Client: The site I care about includes a tryptophan on a helix of a DUF4174 domain-containing protein from Alphaproteobacteria.

The target sequence is: MFDQYHWKYRLLIYYYDHSDKNNKDLIKSEKFISKNKDAVDERKIIFLPINNIDSAWVLADIFNKNGFGFYLIGLDGQIKKFSKKISLLDNLFSIIDNMPMRQSEIKNYVPTQ

My starting nanobody is: EVQLVESGGGLVQAGESLRLSCAASGSPIIPYEVGWYRQPPGKQREGVAAIIGGLPPTYAESVKGRFAISKANAKNTVYLQMNSLRPEDTAVYYCKVQEGSRNYWGQGTQVTVSS

Predicted structure:
Amino acid sequence: MFDQYHWKYRLLIYYYDHSDKNNKDLIKSEKFISKNKDAVDERKIIFLPINNIDSAWVLADIFNKNGFGFYLIGLDGQIKKFSKKISLLDNLFSIIDNMPMRQSEIKNYVPTQ
Amino acid sequence: EVQLVESGGGLVQAGESLRLSCAASGSPIIPYEVGWYRQPPGKQREGVAAIIGGLPPTYAESVKGRFAISKANAKNTVYLQMNSLRPEDTAVYYCKVQEGSRNYWGQGTQVTVSS
Repeated sequence: MFDQYHWKYRLLIYYYDHSDKNNKDLIKSEKFISKNKDAVDERKIIFLPINNIDSAWVLADIFNKNGFGFYLIGLDGQIKKFSKKISLLDNLFSIIDNMPMRQSEIKNYVPTQ
Repeated sequence: EVQLVESGGGLVQAGESLRLSCAASGSPIIPYEVGWYRQPPGKQREGVAAIIGGLPPTYAESVKGRFAISKANAKNTVYLQMNSLRPEDTAVYYCKVQEGSRNYWGQGTQVTVSS
């Protein structure tokens, strides 16, 4: 459960306003992840929706500069991309595929289960 | 199913220390967040400390420099070391584990800090 193995996931964080009860971008993001499950799993992407009431404190330092929006965090724990717009998802896989650590994964090819 | 059990709470005087433990059991999962939350008397539950993925630990501003979260992966346990305790730290402390959209919470352990 609390595995001793190295953490090897990328995070796609969507930080959003809790008061937006019918958040269309949240719904679209969840659908995008579901529809692209194989591509998401191959790249070890975890989608993490965080609102400003229930969970915002967890990543407060990250959110202070940019506010609400989409944050792509690489395997090294650094923000690789921030966007206020969901259009980031249109380029999500190409952004990740151009990262040095992703290029290393491809060269060391291990079939995704 | 994941089950979380907190322990280590109690009554202490201001300035003292406590170490909370959260033992996890049940089905294997890959937790994306492992953290501690607290609910002060008459107030809403608030975050205290967390580890998300491979990121460095993060802390609520009110506890930075006094509290430290750590985990012992071999024991499926997460800890909260609480130093320089203040009466304002009085709360029920909960551990939380998140995997995707699933959130697992412990039952809570009471921490009371007297002046």

How do they meet?

Consultant: That tryptophan, target W57, lies against binder Y37 and A50, while CDR1 and CDR2 reach further hydrophobic residues. Numbering runs sequentially along each chain, without an antibody scheme. All structures and binding outcomes here are computed, and none is measured in a laboratory.

Client: The first trial is V34L in CDR1, where the valine has no lasting target contact. Is that a gain or a loss for binding?

Consultant: Neither one, as predicted. Leucine also makes no stable contact, so the starting design remains the current lead.

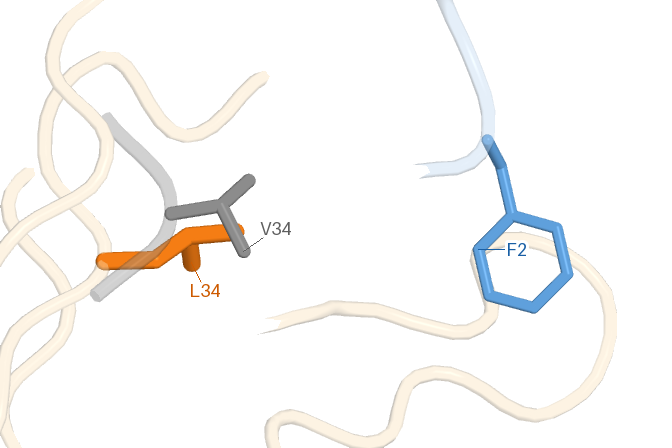
V34L near target F2, with the old side chain gray, the new one orange and the target blue. The close-ups each come from a single predicted structure, whose polar contacts are dashed; the description keeps to bonds found in a majority of the models.

Client: Next come I29V in CDR1 with A50I and G54L in CDR2. A50 rests on target W57 and V58, while I29 grazes target M1 and G54 target W7. Is this variant worth synthesizing for tighter binding?

Consultant: Probably not; predicted binding looks unchanged. All three new side chains only skim the target, so the added bulk apparently buys no useful packing.

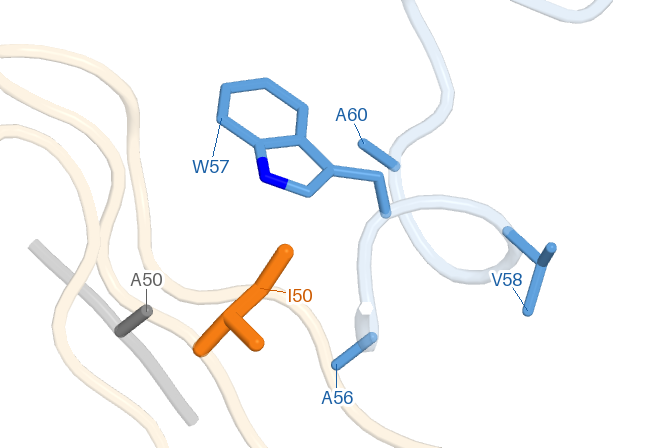
A50I beside target A56, W57, V58 and A60.

Client: Y32 in CDR1 lies against target W7 and I46. Is Y32S, together with V34L, likely to be harmful?

Consultant: No, it is predicted to be neutral, and neither is kept. S32 meets target L48 and L34 now reaches target F2, which may offset the missing ring.

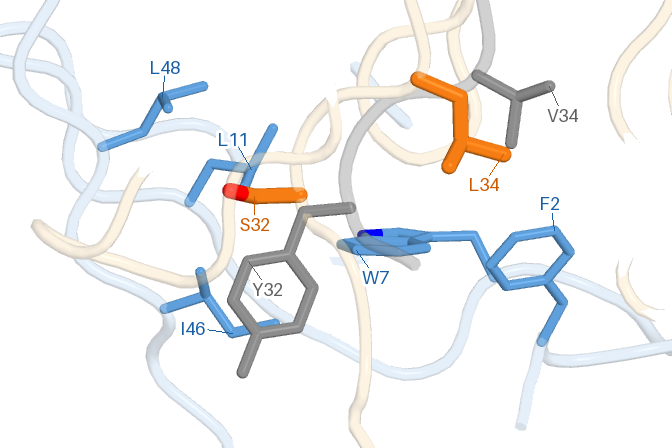
Y32S and V34L with target F2, W7, I46 and L48.

Client: In CDR2, G53 brushes target W7, and T58 touches target V58 and hydrogen-bonds to its backbone. After G53V and T58S, does the binder attach better?

Consultant: Yes, it is predicted to, and this becomes the current lead. The pose shifts: V53 settles on target Y9 and I46, S58 lies on target W57 and V58 without the backbone bond, and framework Y37 gains a hydrogen bond to target S55. Binder L55 leaves target I73 and G77. New hydrophobic packing may help, but neither substitution can be credited alone.

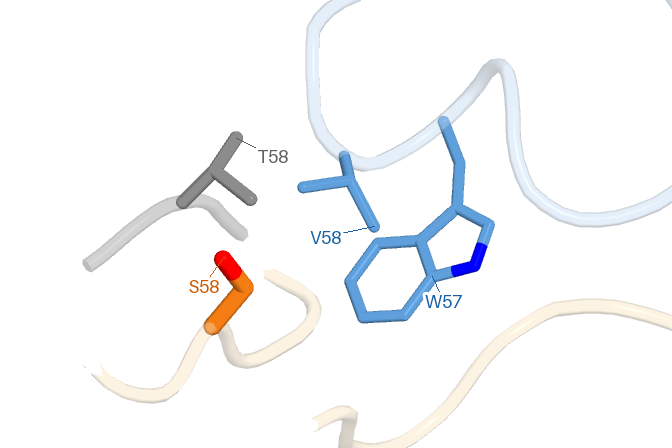
T58S beside target W57 and V58.

Client: In CDR1, P28 and I29 now have no stable contacts, and E33 hydrogen-bonds to target S55. Would P28I, I29V and E33L be a gain or a loss?

Consultant: A predicted gain, and all three join the current lead. I28 and V29 stay clear of the target, and L33 only grazes target S55. Yet binder A50 gains target V58, I52 gains target L59, and S58 trades target W57 for the backbone bond to target V58. Perhaps the altered, less charged CDR1 lets CDR2 seat better.

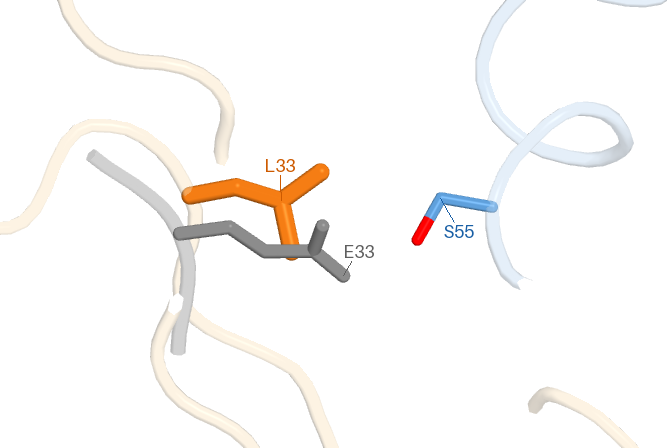
E33L beside target S55.

Client: L55 in CDR2 leans on target L11. Is L55I likely to be harmful?

Consultant: Yes, the prediction is weaker binding. Isoleucine keeps target L11 and adds L59, so the contacts do not explain the loss. Branching next to the backbone may suit this loop poorly.

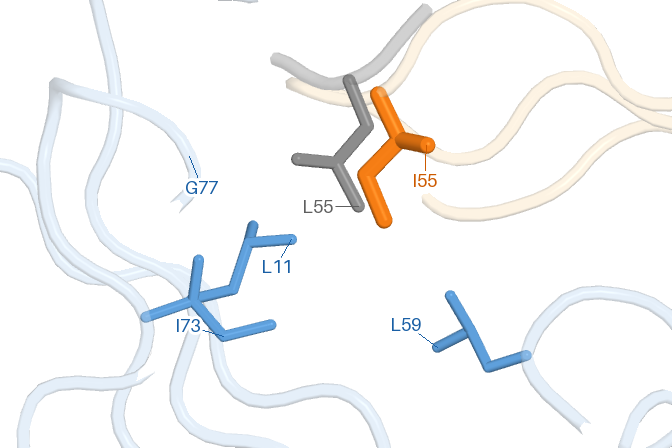
L55I with target L11, L59, I73 and G77.

Client: A50 covers target W57 and V58, S58 bonds to the target V58 backbone, and S101 in CDR3 bonds to target E30. Is a variant with A50L, S58E and S101N worth making?

Consultant: No, it is predicted to bind worse. L50 keeps the same partners, and N101 keeps its bond while adding target P49. E58 loses the backbone hydrogen bond, a plausible cost, though the substitutions are not separated.

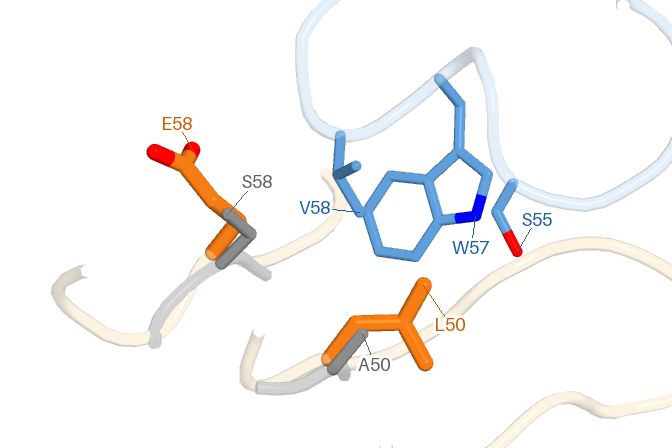
A50L and S58E near target S55, W57 and V58.

Client: L33 grazes target S55, V53 sits on target Y9 and I46, and S58 holds target V58. Does the binder attach better after L33M, V53G and S58T?

Consultant: No, about as before in the model, so the current lead stands. G53 loses its contacts, but M33 rests against target S55, and T58 keeps the backbone bond while adding target W57. These effects may cancel. Serine and threonine both offer a short hydroxyl side chain for that bond.

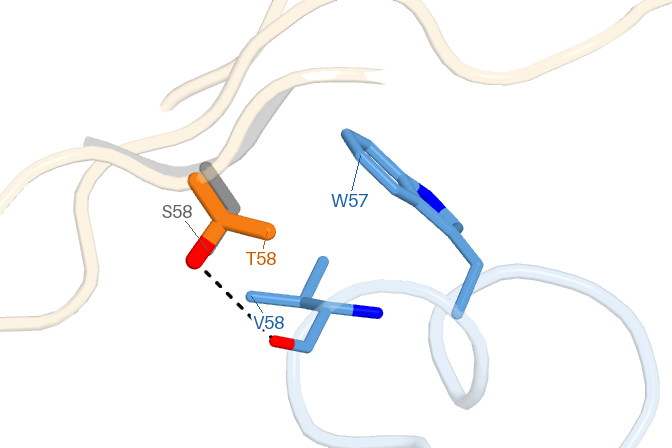
S58T beside target W57 and V58.

Client: Suppose V53G, removing that same valine, comes with P56S at a CDR2 proline that has no regular contact. Gain or loss?

Consultant: A predicted loss. G53 only brushes target W7, and S56 finds no partner. Binder L55 moves from target L11 to L59, and Y37 loses its hydrogen bond to target W57. Adding glycine while removing proline may make the loop too flexible.

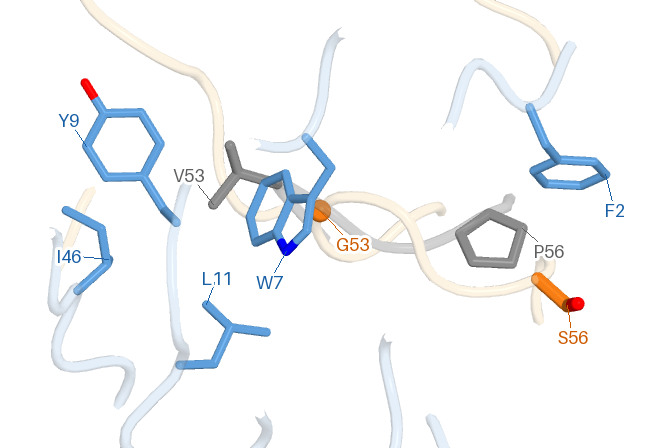
V53G and P56S with target W7, Y9, L11 and I46.

Client: Y32 now lies on the target strand at I46 and L48, and L33 skims target S55. Is Y32W with L33I worth synthesizing?

Consultant: No, it is expected to bind worse. W32 adds target F47, and I33 reaches target L48 and I50. However, binder Y37 loses its bond to target S55, and Q98 comes off target L48. The new side chains may gain their packing at the expense of other interactions.

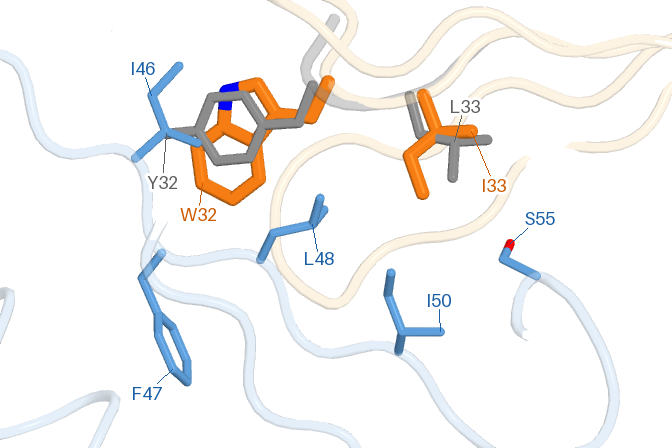
Y32W and L33I with target I46, F47, L48 and I50.

Client: Y59 in CDR2 makes only glancing contact with target W57. Is Y59M likely to do harm?

Consultant: No, it is modelled as neutral and is not kept. Methionine touches the tryptophan just as lightly, suggesting this edge position contributes little.

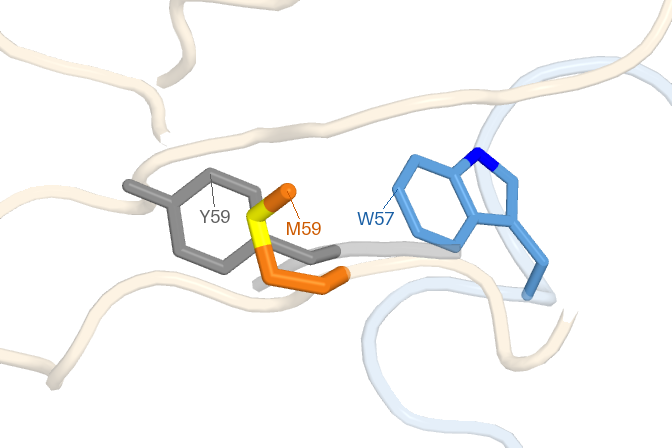
Y59M beside target W57.

Client: Y32 covers target I46 and L48, L55 meets target L11, and S101 bonds to target E30. Is attachment better after Y32V, L55V and S101T?

Consultant: No, the binder is predicted to attach less well. V32 keeps its partners, V55 switches to target W7, and T101 touches target L26, E30 and P49 without the hydrogen bond. Binder Y37 also loses target S55, and Q98 its packing on target L48. Any of these changes could contribute.

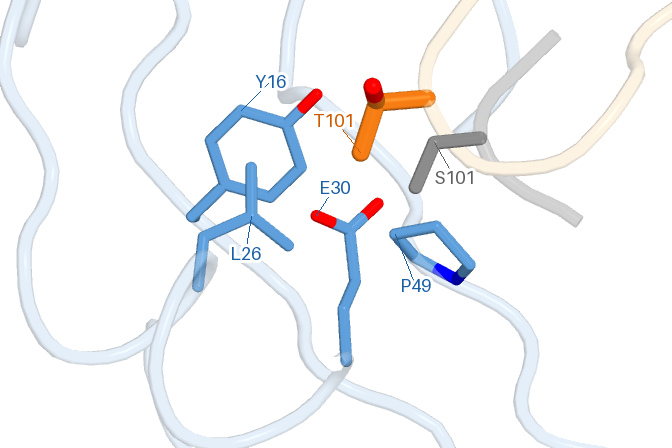
S101T with target Y16, L26, E30 and P49.

Client: I51 in CDR2 has no sustained contact with the target. Would I51E be a gain or a loss?

Consultant: A gain in predicted binding, and it enters the current lead. Glutamate makes no stable contact either, so the contacts offer no explanation. An indirect effect on the loop is possible.

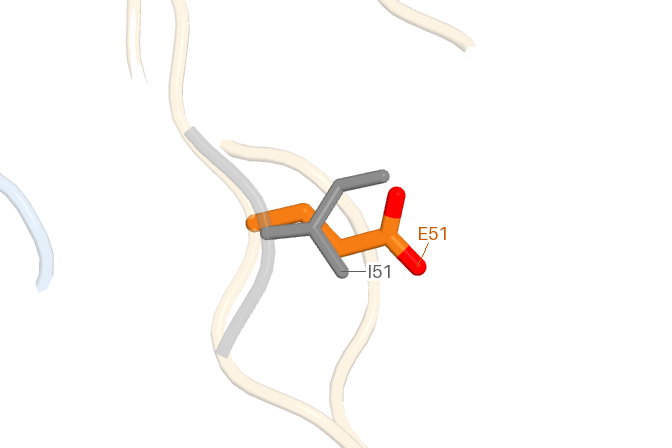
I51E, with no target residue close enough to draw.

Client: Y32L alone replaces the ring lying on target I46 and L48. Is that worth making?

Consultant: No, it is predicted to bind worse. Leucine reaches both residues, but binder I30 loses target Y9, Y37 its bond to target S55, and Q98 its packing on target L48. In this pose, tyrosine seems to support the surrounding interface, although the starting design tolerates serine there alongside V34L.

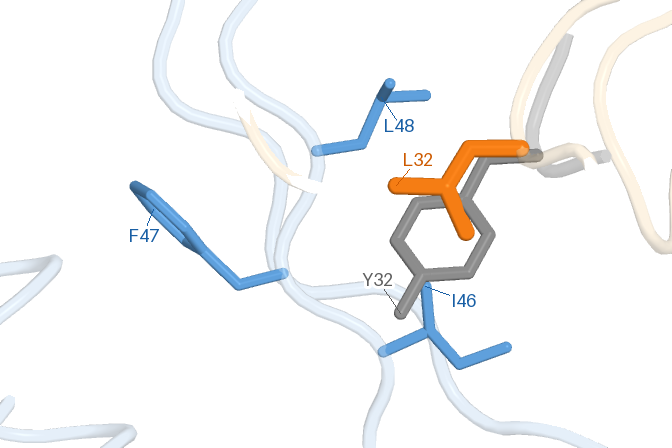
Y32L beside target I46, F47 and L48.

Client: In CDR2, I52 nestles among target L11, L48, V58 and L59, while G54 grazes target H6. Are I52V and G54V likely to be harmful?

Consultant: Yes, the model suggests so. V54 gains target Y9 and L11, but V52 keeps only target L48. Binder V53 loses target Y9, L55 target I73, and Y37 target S55. Valine may underfill the hydrophobic cluster at binder position 52, or crowd the loop at 54.

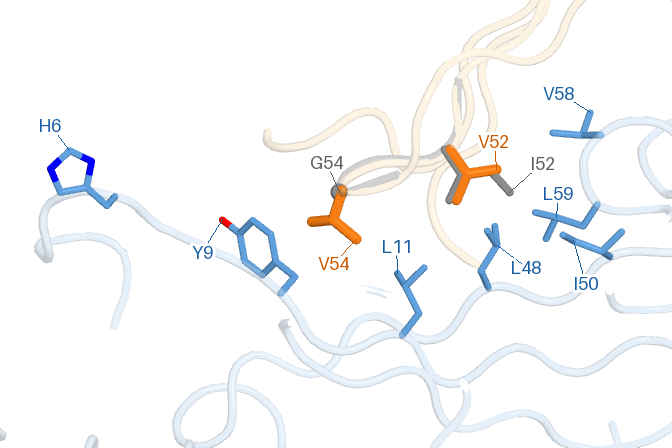
I52V and G54V with target Y9, L11, L48, V58 and L59.

Client: Q98 in CDR3 touches target L48 and bonds to the target P49 backbone. Y32 lies on the same strand, and S58 bonds to target V58. Does the binder attach better with Y32L, S58I and Q98M?

Consultant: No, its predicted attachment is far weaker. L32 and M98 touch target L48, and I58 touches target V58, but both backbone hydrogen bonds disappear. Nonpolar side chains cannot replace them, which probably compounds the cost of Y32L.

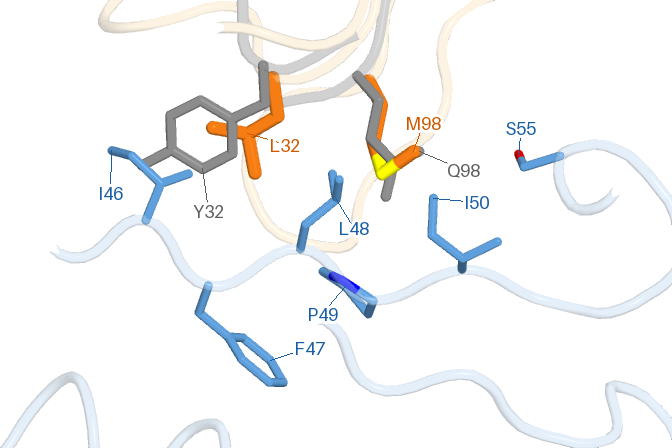
Y32L and Q98M with target I46, L48 and P49.

Client: I30 in CDR1 rests on target Y9, I52 fills the hydrophobic cluster, and S101 bonds to target E30. Are I30R, I52V and S101H a gain or a loss?

Consultant: A large predicted loss. H101 keeps the bond, but R30 hardly reaches target Y9, and V52 only skims target L11, L48 and V58. Binder Y37 loses target S55 again. Loosening two hydrophobic patches together is a likely cause.

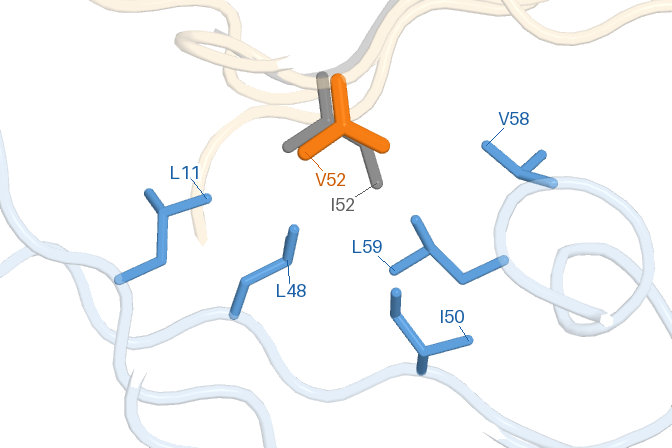
I52V with target L11, L48, V58 and L59.

Client: G100 in CDR3 lightly touches target F47, L48 and P49, with Y32 on that strand and I52 in its cluster. Is a variant with Y32L, I52L and G100L worth synthesizing?

Consultant: No, it is expected to bind far worse. The pose shifts, bringing new contacts with target F2. L32 keeps its partners, L52 loses target L11, and L100 finds no stable contact. Y32L is already unfavorable alone, and the other shape changes may further unseat the binder.

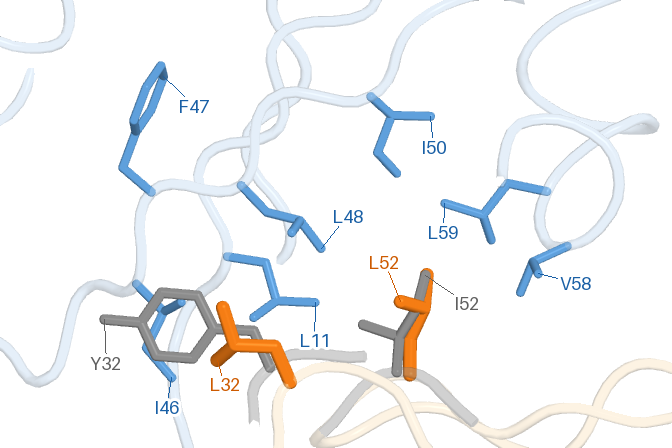
I52L and Y32L with target L11, I46, L48, V58 and L59.

Client: A50 sits on target W57 and V58, beside the cluster around binder I52, and G100 skims the target strand. Are A50V, I52V and G100L likely to be harmful?

Consultant: Yes, very harmful by prediction. V50 loses target W57, V52 keeps only target L48 and L59, and L100 adds no packing. Binder Y37 also loses its bond to target W57, I30 loses target Y9, and Y32 target L48. The central fit seems disturbed, though no single substitution can be blamed.

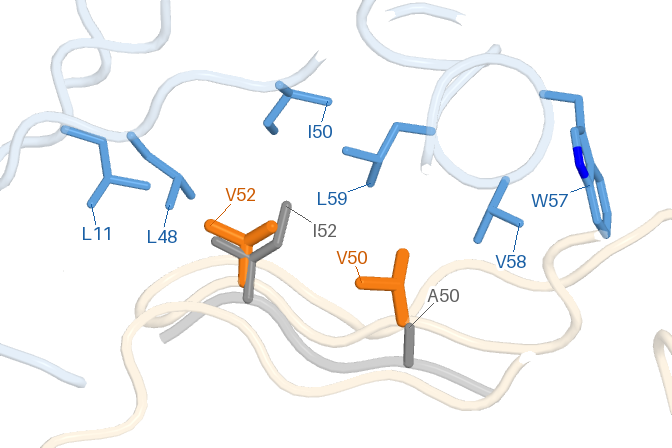
I52V and A50V with target L11, L48, W57, V58 and L59.

Client: Which design is best overall?

Consultant: The one carrying P28I, I29V, E33L, I51E, G53V and T58S. Its predicted binding is far better than the starting design's, with moderate confidence in the modelled interface.

Its sequence is: EVQLVESGGGLVQAGESLRLSCAASGSIVIPYLVGWYRQPPGKQREGVAAEIVGLPPSYAESVKGRFAISKANAKNTVYLQMNSLRPEDTAVYYCKVQEGSRNYWGQGTQVTVSS

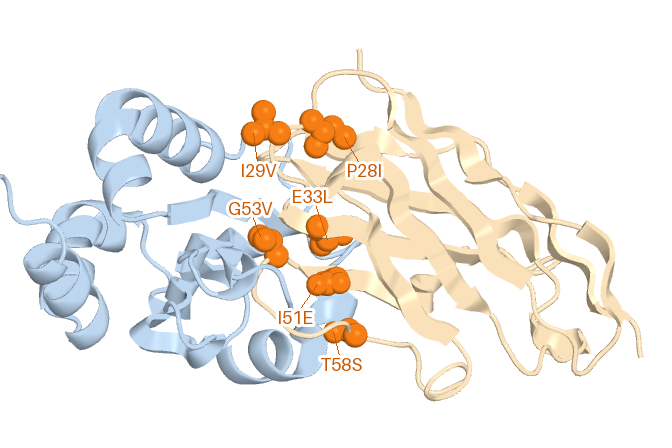
The final complex, with the target pale blue, the binder pale orange and side chains that differ from the start as orange spheres.

Client: What does this target want from a binder?

Consultant: The predictions favor closely fitted hydrophobic side chains: binder I52 among target L11, L48, V58 and L59, Y32 on target I46 and L48, and a small A50 against target W57 and V58. Binder I30 and V53 cover target Y9, and L55 reaches target L11, I73 and G77.

They also favor polar groups around that core. Binder Y37 bonds to target D54, S55 and W57, K96 to target S55, and S101 to target E30. Binder Q98 and a serine or threonine at 58 hold the target's backbone. Binder E51 is favored for reasons the contacts leave open.

In the binder, avoid Y32L and L55I, each unfavorable alone. On the less direct evidence of combined substitutions, also avoid shrinking or reshaping I52, enlarging G100, and trading backbone hydrogen bonds for nonpolar bulk.